Editing a nanobody against an MntA family antitoxin

A histidine on one of the target's helices meets the nanobody's first binding loop, at a site that is mostly helical and mixes greasy side chains with polar ones. The target is a type VII toxin-antitoxin system MntA family adenylyltransferase antitoxin from Gammaproteobacteria. Structures and outcomes here are all computed, with each edit's effect inferred from a predicted complex and never measured.

Target sequence: MPQSGQATENATLQAVRALLPALVAQGVSTVIVFGSAARNALHFDSDLDIAVQLAQPLCLAKRQQLIELLTLATGRAIDLIDLRTVGEPLRGQILHTGIRLHGSTEDYANIMQKHVYDMEDFMPYVARLHQERQKAWLK

Starting nanobody: EVQLVESGGGQVETGGSLRLSCQASGSDFSDLLLAWFRQRPGKEREFVATIQPNPADTTYGSSVKGRFTISRDNAKSTVYLQMNSLKPEDTAVYYCYANRGSRSSWGQGTQVTVSS

The predicted pose of the binder on its target:
């Protein structure tokens, strides 16, 4: 039976969804799966790309603890991203195609606002660099 | 680069409705994450609603949930914001936003004014 995500979730997403109570017990407030699992493009040796948010940035011990839970549940190598510390452009990519399995709309809105603010800061910086190069040329 | 043009803003009484439109050009519209933000007087720009390339995947800010609906028409390269049960607190400049991972674009904004 083919593992199709066209009408139903793939087995990896189902496994993460089933693990949600354990993740919440560890303090996870937001869970977003992105990358190949979110696109139903997993291969047998694909990593699971997953982003989480807790009340505090992930320390090494908590990161390892979450990776162990996810590895046991999914049988995959885990690429765990901390939504509190992630930067652009990866945050934008997570928002663009990610599937939110858990989290409040308020948390999602805050993540989106931070994404927008960080992109605006980056864009003015790039524009200023271009303008300064033009001024140097004219001298 | 995606260019975005909002329309449909205006003046409306409390309890009324408006439909905002944002037409995109210059890129494959069906692959865009689209969103609406608003900037109320004296406030920072705030999230209103978003719609993924999968149009069933929508998220709303808590202050507009149940009153506003975001939708997209890929054939017309247009995203919409249907705003019902409008309140004076909804008075703002509404901005269309598009994201394709590492690239993003903003529209110029359209004014919505809700009178008592």
């Amino acid at each position: 039976m083919p593992q199709s995500g066209q009408a139903t979730e793939n087995a990896t997403l189902q496994a993460v969804r089933a693990l949600l109570p354990a993740l919440v017990a560890q303090g996870v407030s937001t869970v977003i799966v992105f990358g190949s699992a979110a696109r139903n493009a997993l291969h047998f040796d694909s990593d699971l790309d997953i982003a989480v948010q807790l009340a505090q940035p992930l320390c090494l011990a908590k990161r390892q603890q979450l990776i162990e839970l996810l590895t046991l549940a999914t049988g995959r190598a885990i690429d765990l991203i901390d939504l509190r510390t992630v930067g652009e452009p990866l945050r934008g990519q997570i928002l663009h195609t990610g599937i939110r399995l858990h989290g409040s709309t308020e948390d999602y809105a805050n993540i989106m606002q931070k994404h927008v603010y960080d992109m605006e800061d980056f864009m003015p910086y790039v524009a200023r660099l271009h303008q300064e190069r033009q001024k140097a040329w004219l001298k | 680069e995606v260019q975005l043009v909002e329309s449909g803003g205006g003046q409306v009484e409390t309890g009324g409705s408006l439909r905002l439109s944002c037409q995109a050009s210059g890129s494959d519209f069906s692959d865009l994450l689209l969103a609406w933000f608003r900037q109320r007087p004296g406030k920072e720009r705030e999230f209103v609603a978003t719609i993924q390339p999968n149009p069933a995947d929508t998220t709303y800010g808590s202050s507009v949930k149940g009153r506003f609906t975001i939708s997209r028409d890929n054939a017309k390269s247009t995203v919409y914001l249907q705003m019902n049960s409008l309140k004076p607190e909804d008075t703002a400049v509404y901005y269309c936003y598009a994201n394709r991972g590492s690239r993003s674009s903003w529209g110029q904004g359209t004014q919505v004014t809700v009178s008592s």

Numbering runs sequentially along each chain and follows no antibody scheme. The histidine is target H96, and the binder's three loops are CDR1, CDR2 and CDR3. Each round edits the baseline, the best design so far, and only edits that improve on it are carried forward.

Round 1. The variant with D31→T in CDR1 and S102→P in CDR3 has a predicted grip on the target that is far looser than before. In the baseline, the backbone of D31 hydrogen-bonds to target H96, and S102 rests against target P89. The variant cannot be placed reliably, so its contacts are unknown. Proline restricts the backbone and may distort CDR3, but either edit could be responsible.

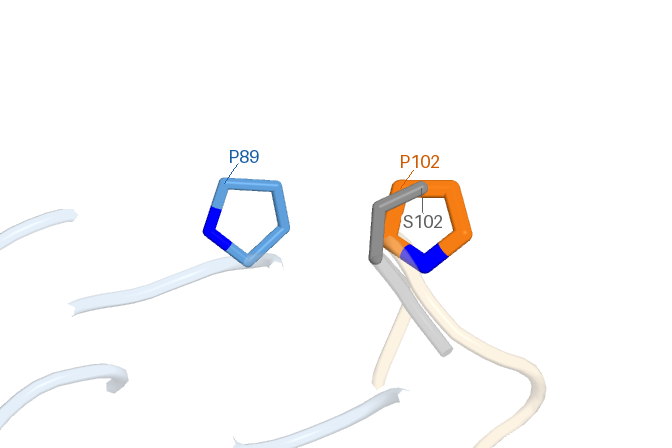
S102→P near target P89, with the variant laid onto the earlier pose; the old side chain is gray, the new one orange and the target's residues blue. Only one of the repeated predictions is pictured each time, with dashes for its possible hydrogen bonds; a bond that most other predictions lack is treated as absent in the text.

Round 2. Introduced into the baseline, N99→R and S102→V, both in CDR3, produce a large predicted loss in binding. N99 starts with a hydrogen bond to the backbone of target G92, and S102 with its contact to P89. A long, charged arginine may fit poorly where a short amide reaches the helix backbone, though no dependable pose emerges to check this.

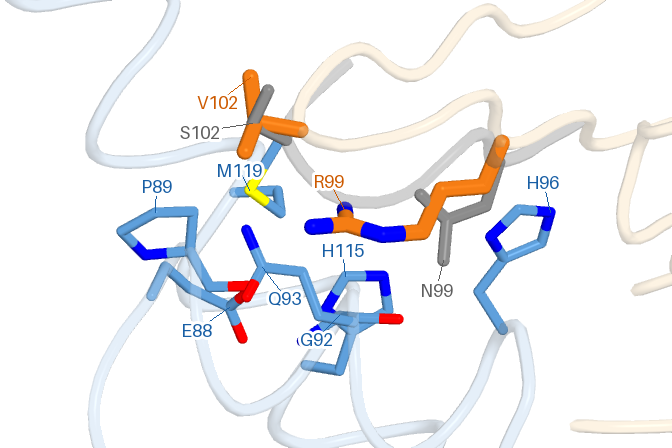
N99→R and S102→V laid onto the earlier pose, with target P89, G92, H96 and H115 among the residues drawn.

Round 3. The likely effect of Q52→N in CDR2, with R100→L, G101→L and S104→D in CDR3, is that binding gets much weaker. Q52 hydrogen-bonds to the backbone of target L95, and asparagine, one carbon shorter, may fall short of it. The CDR3 residues only graze the target: binder R100 at H96, G101 from P89 to H96, and S104 at M119. The variant's placement is too uncertain to tell which change matters.

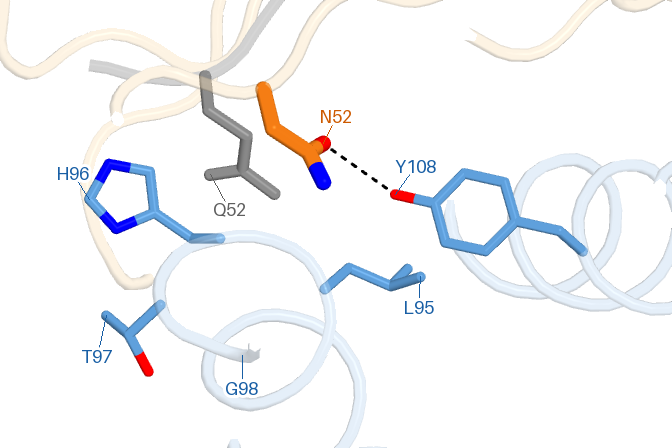
Q52→N beside target L95, H96, T97, G98 and Y108.

Round 4. With L32→I and L33→I in CDR1, T59→S in CDR2 and S102→L in CDR3, the modelled grip is much looser. In the baseline, L32 skims target H96, L33 lies against H96 and M112, T59 against T105 and Y108, and S102 against P89. Isoleucine branches closer to the backbone than leucine, and serine lacks threonine's methyl group, so even these mild swaps could spoil a fit. That remains a guess, since the variant finds no reliable pose.

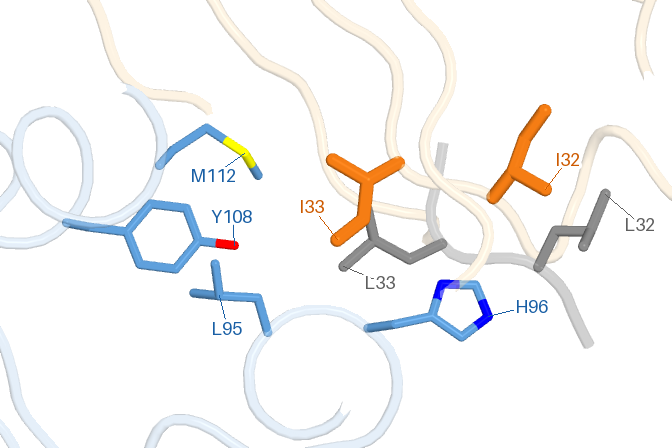
L33→I and L32→I with target L95, H96, Y108 and M112.

Round 5. Together, P53→S in CDR2 and Y97→N, S102→Y and S104→L in CDR3 produce a predicted loss in binding. Binder Y97 hydrogen-bonds to target H115 and covers H115 and V116, whereas N97 holds no lasting contact. S53 gives up proline's light touch on H96, Y102 only brushes P89 and M119, and L104 settles against V116 and M119. The pose shifts: L33 reaches target L95, N99 trades its bond to G92 for one to H115, and framework F37 leaves M112. Losing the ring at 97 is a plausible cause, though it is not tested alone.

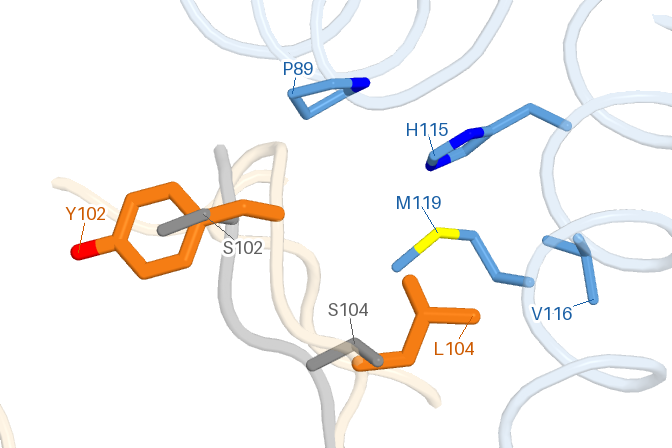
S104→L and S102→Y, with the old binder laid onto the new pose, beside target P89, H115, V116 and M119.

Round 6. The expected effect of L33→F, T59→V, Y97→F and S104→G is that binding gets far weaker. Phenylalanine at 97 lacks the hydroxyl that can bond to target H115, and at 33 it adds bulk where leucine meets H96 and M112. Valine removes a hydroxyl beside target T105 and Y108, and glycine removes the side chain near M119. Without a trustworthy pose, these possible costs cannot be separated.

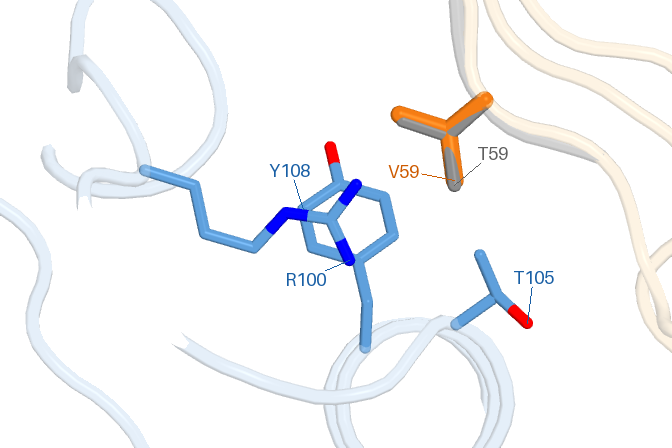
T59→V laid onto the earlier pose, beside target R100, T105 and Y108.

Round 7. The variant carrying D31→Q, G101→N, S102→W and S104→I has a looser predicted grip than the baseline. W102 lies against target P89 and Q93, and I104 against M119. However, Q31 loses the backbone hydrogen bond to H96, which N101 only grazes. Binder L33 and T50 both leave target M112, although Y97 picks it up, and N99 loses its bond to G92. The added bulk in CDR3 seems not to repay what is lost elsewhere.

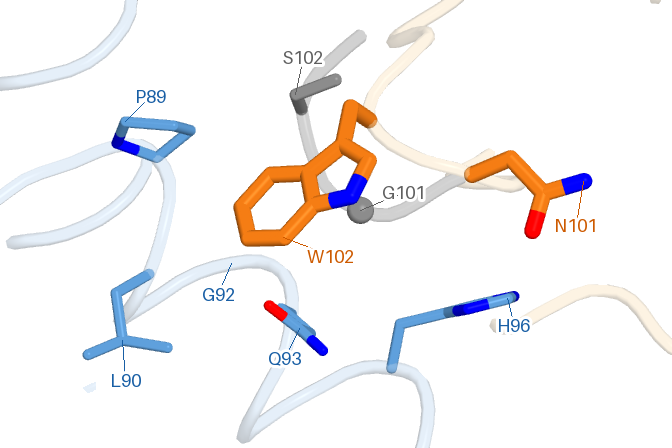
S102→W and G101→N with target P89, L90, G92, Q93 and H96.

Round 8. Introduced into the baseline, T59→I in CDR2 and R100→D in CDR3 produce a large predicted gain in binding. I59 meets target T105 and Y108 as threonine does, but offers the tyrosine ring more hydrocarbon. D100 stays at the fringe of H96, so any benefit there may come from the reversed charge or the loop's shape. Q52 gains a hydrogen bond to the backbone of target G98, while N99 loses its bond to G92 and S102 comes away from P89. The credit cannot be divided, and both edits enter the baseline.

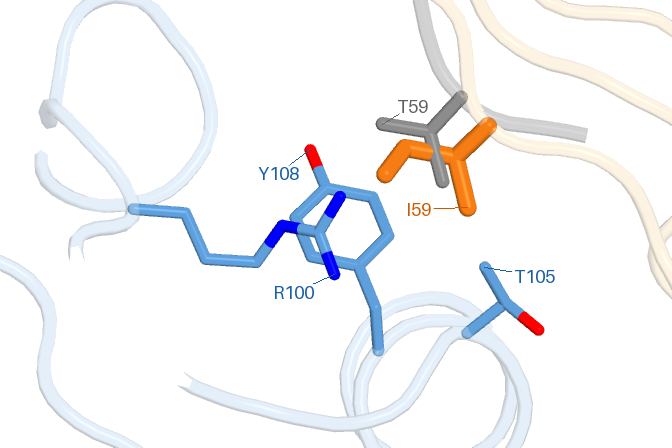
T59→I beside target R100, T105 and Y108.

Round 9. The likely effect of Q52→K and I59→E, both in CDR2, is that binding gets weaker. K52 keeps the hydrogen bonds to the backbone of target L95 and G98. E59 forms a salt bridge with target R100 and still touches Y108, but loses T105. Charged groups are costly to strip of water, which may be why the new salt bridge does not rescue the pair.

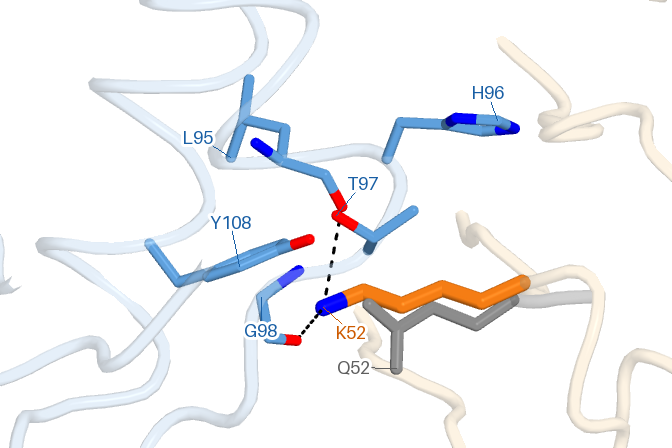
Q52→K with target L95, H96, T97, G98 and Y108.

Round 10. The N99→Y variant's grip on the target is predicted to be tighter than before. By now this CDR3 asparagine makes only glancing contact with target G92, H96 and H115, and tyrosine sits firmly against them all. A broad ring suits the exposed backbone of a glycine and the flat faces of histidines, so better filling of this space probably explains the gain. The edit acts alone, earns the credit and joins the baseline.

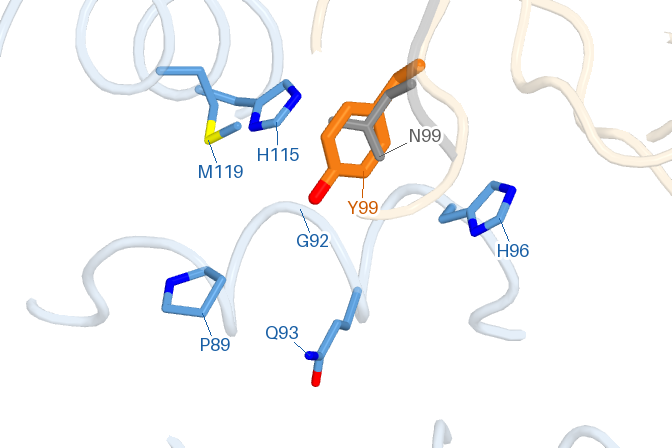
N99→Y among target P89, G92, Q93, H96, H115 and M119.

Round 11. Combining D31→S and L33→R in CDR1 with N54→L and I59→T in CDR2 produces a large computed loss in binding. S31 retains the backbone bond to target H96, and position 54 stays clear of the target. R33 gives up leucine's contact with H96, lies along L95 and M112, and hydrogen-bonds to Y108 and the L95 backbone. T59 still meets T105 and Y108 and hydrogen-bonds to target R100, which I59 now leans against. Binder Y97 also reaches M112. Despite the new bonds, placing a charge among greasy residues and undoing the isoleucine may both be costly.

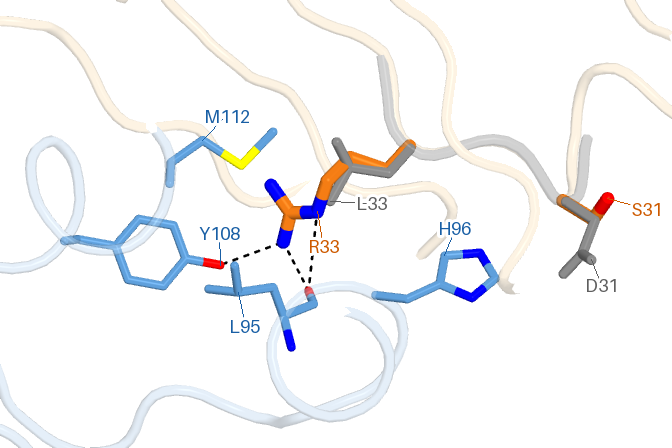
L33→R and D31→S with target L95, H96, Y108 and M112.

Round 12. The likely effect of D31→R in CDR1, with T50→F, N54→F and I59→A in CDR2, is that binding gets neither stronger nor weaker. R31 keeps the backbone bond to target H96. F50 adds target L95 to threonine's contacts with Y108 and M112, and F54 skims A38, H96 and T97. A59 retains only Y108, while the backbone of binder T58 bonds to target R100. The larger residue at 50 may offset the smaller one at 59. The baseline stands.

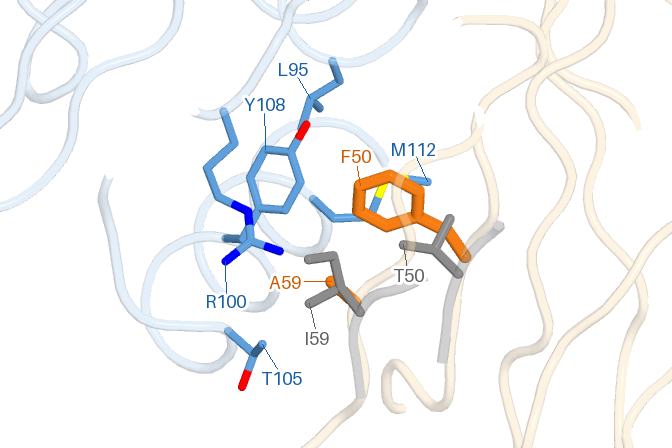
T50→F and I59→A with target L95, R100, T105, Y108 and M112.

Round 13. The A56→V variant's modelled grip is about as tight as before. Neither side chain at this CDR2 position holds a contact with the target, so the extra hydrocarbon has nothing to cover. Neighbouring P55 comes to rest against target I99 without evident benefit, and the edit is set aside.

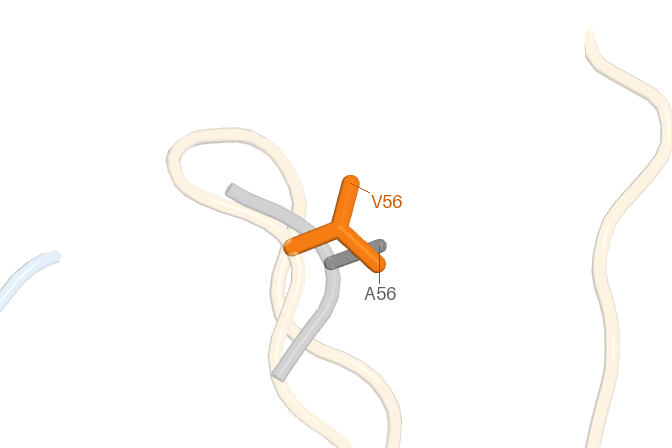
A56→V, with no target residue close enough to be drawn.

Round 14. Introduced into the baseline, S104→N in CDR3 produces a predicted loss in binding. Serine lightly touches target H115 and M119, while asparagine presses more closely against M119. A polar amide is a poor partner for methionine, but the contacts alone do not explain the loss.

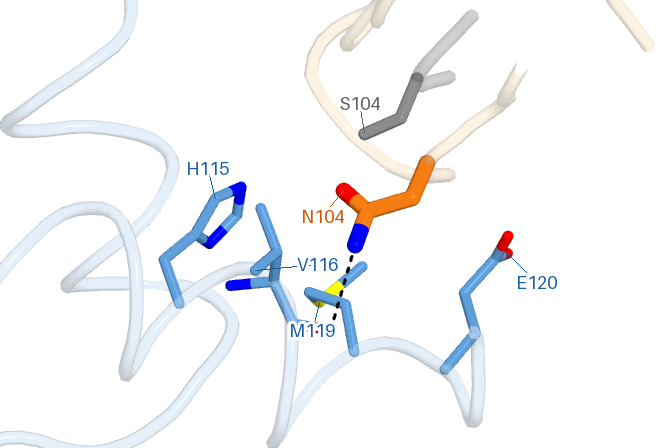
S104→N beside target H115, V116, M119 and E120.

Round 15. The expected effect of D31→W in CDR1, P55→D and A56→V in CDR2, and G101→F in CDR3 is that binding gets stronger. W31 keeps the backbone bond to target H96 and lays its ring against H96 and T97. F101 covers Q93 and H96, which glycine merely approaches, and Y99 extends to M119. Positions 55 and 56 make no lasting contact, and A56→V is neutral on its own in round 13. The new rings around H96 are therefore the likeliest contributors, though neither is isolated. All four edits are carried forward.

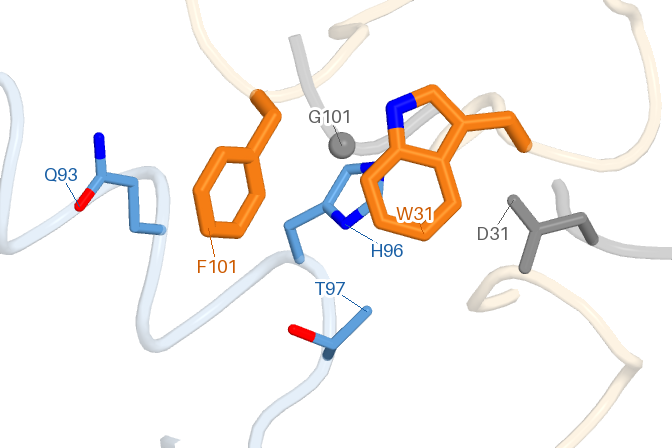
D31→W and G101→F with target Q93, H96 and T97.

Round 16. With P53→D in CDR2 and S105→A in CDR3, the predicted grip is far looser than before. P53 now sits against target H96, which aspartate hardly reaches, and binder T50 loses target Y108. Binder position 105 is off the interface in both designs. Proline may supply both a nonpolar surface and a stiff loop, although an indirect effect of A105 cannot be excluded.

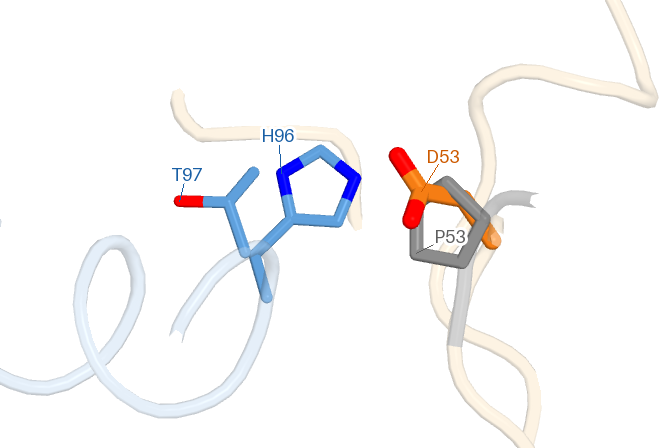
P53→D beside target H96 and T97.

The best design overall is the baseline from round 15, which is predicted to bind far better than the start and has a confidently modelled interface. It carries D31→W, P55→D, A56→V, T59→I, N99→Y, R100→D and G101→F.

Final nanobody: EVQLVESGGGQVETGGSLRLSCQASGSDFSWLLLAWFRQRPGKEREFVATIQPNDVDTIYGSSVKGRFTISRDNAKSTVYLQMNSLKPEDTAVYYCYAYDFSRSSWGQGTQVTVSS

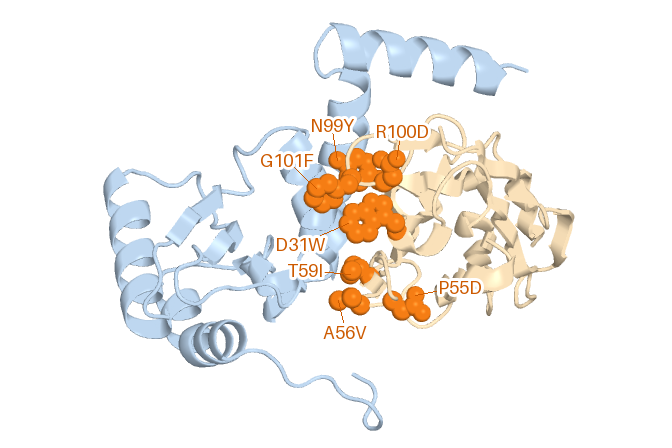
The whole final complex, with the target pale blue, the binder pale orange and the side chains that differ from the start shown as orange spheres.

The predictions favor a binder that surrounds target H96 with rings and nonpolar side chains, here W31, L33, P53, Y99 and F101. The clearest evidence is for tyrosine at 99, which also spans target G92, H115 and M119. The backbone bond from position 31 to H96 survives with several different side chains.

Along the target's helix from T105 to V116, the predictions favor hydrophobic cover: I59 against T105 and Y108, T50 against Y108, L33 and framework F37 and F47 against M112, and Y97 and framework W106 against V116. Polar groups in the final design have specific partners. Q52 bonds to the target backbone at L95, H96 and G98, and Y97 to H115. D57 pairs with target R100, while framework R45 pairs with E120 and bonds through backbone to Q113 and Y117. The framework positions and D57 are never edited, so their importance is untested.

The predictions argue against asparagine at 104 and, less firmly because the edits come in groups, against charge at 33, 53 or 59, arginine at 99, and replacing Y97. No round that enlarges S102 improves on its baseline. Extra hydrogen bonds or salt bridges do not reliably help, and the modelled gains come with nonpolar or aromatic side chains fitted to surface the binder already touches.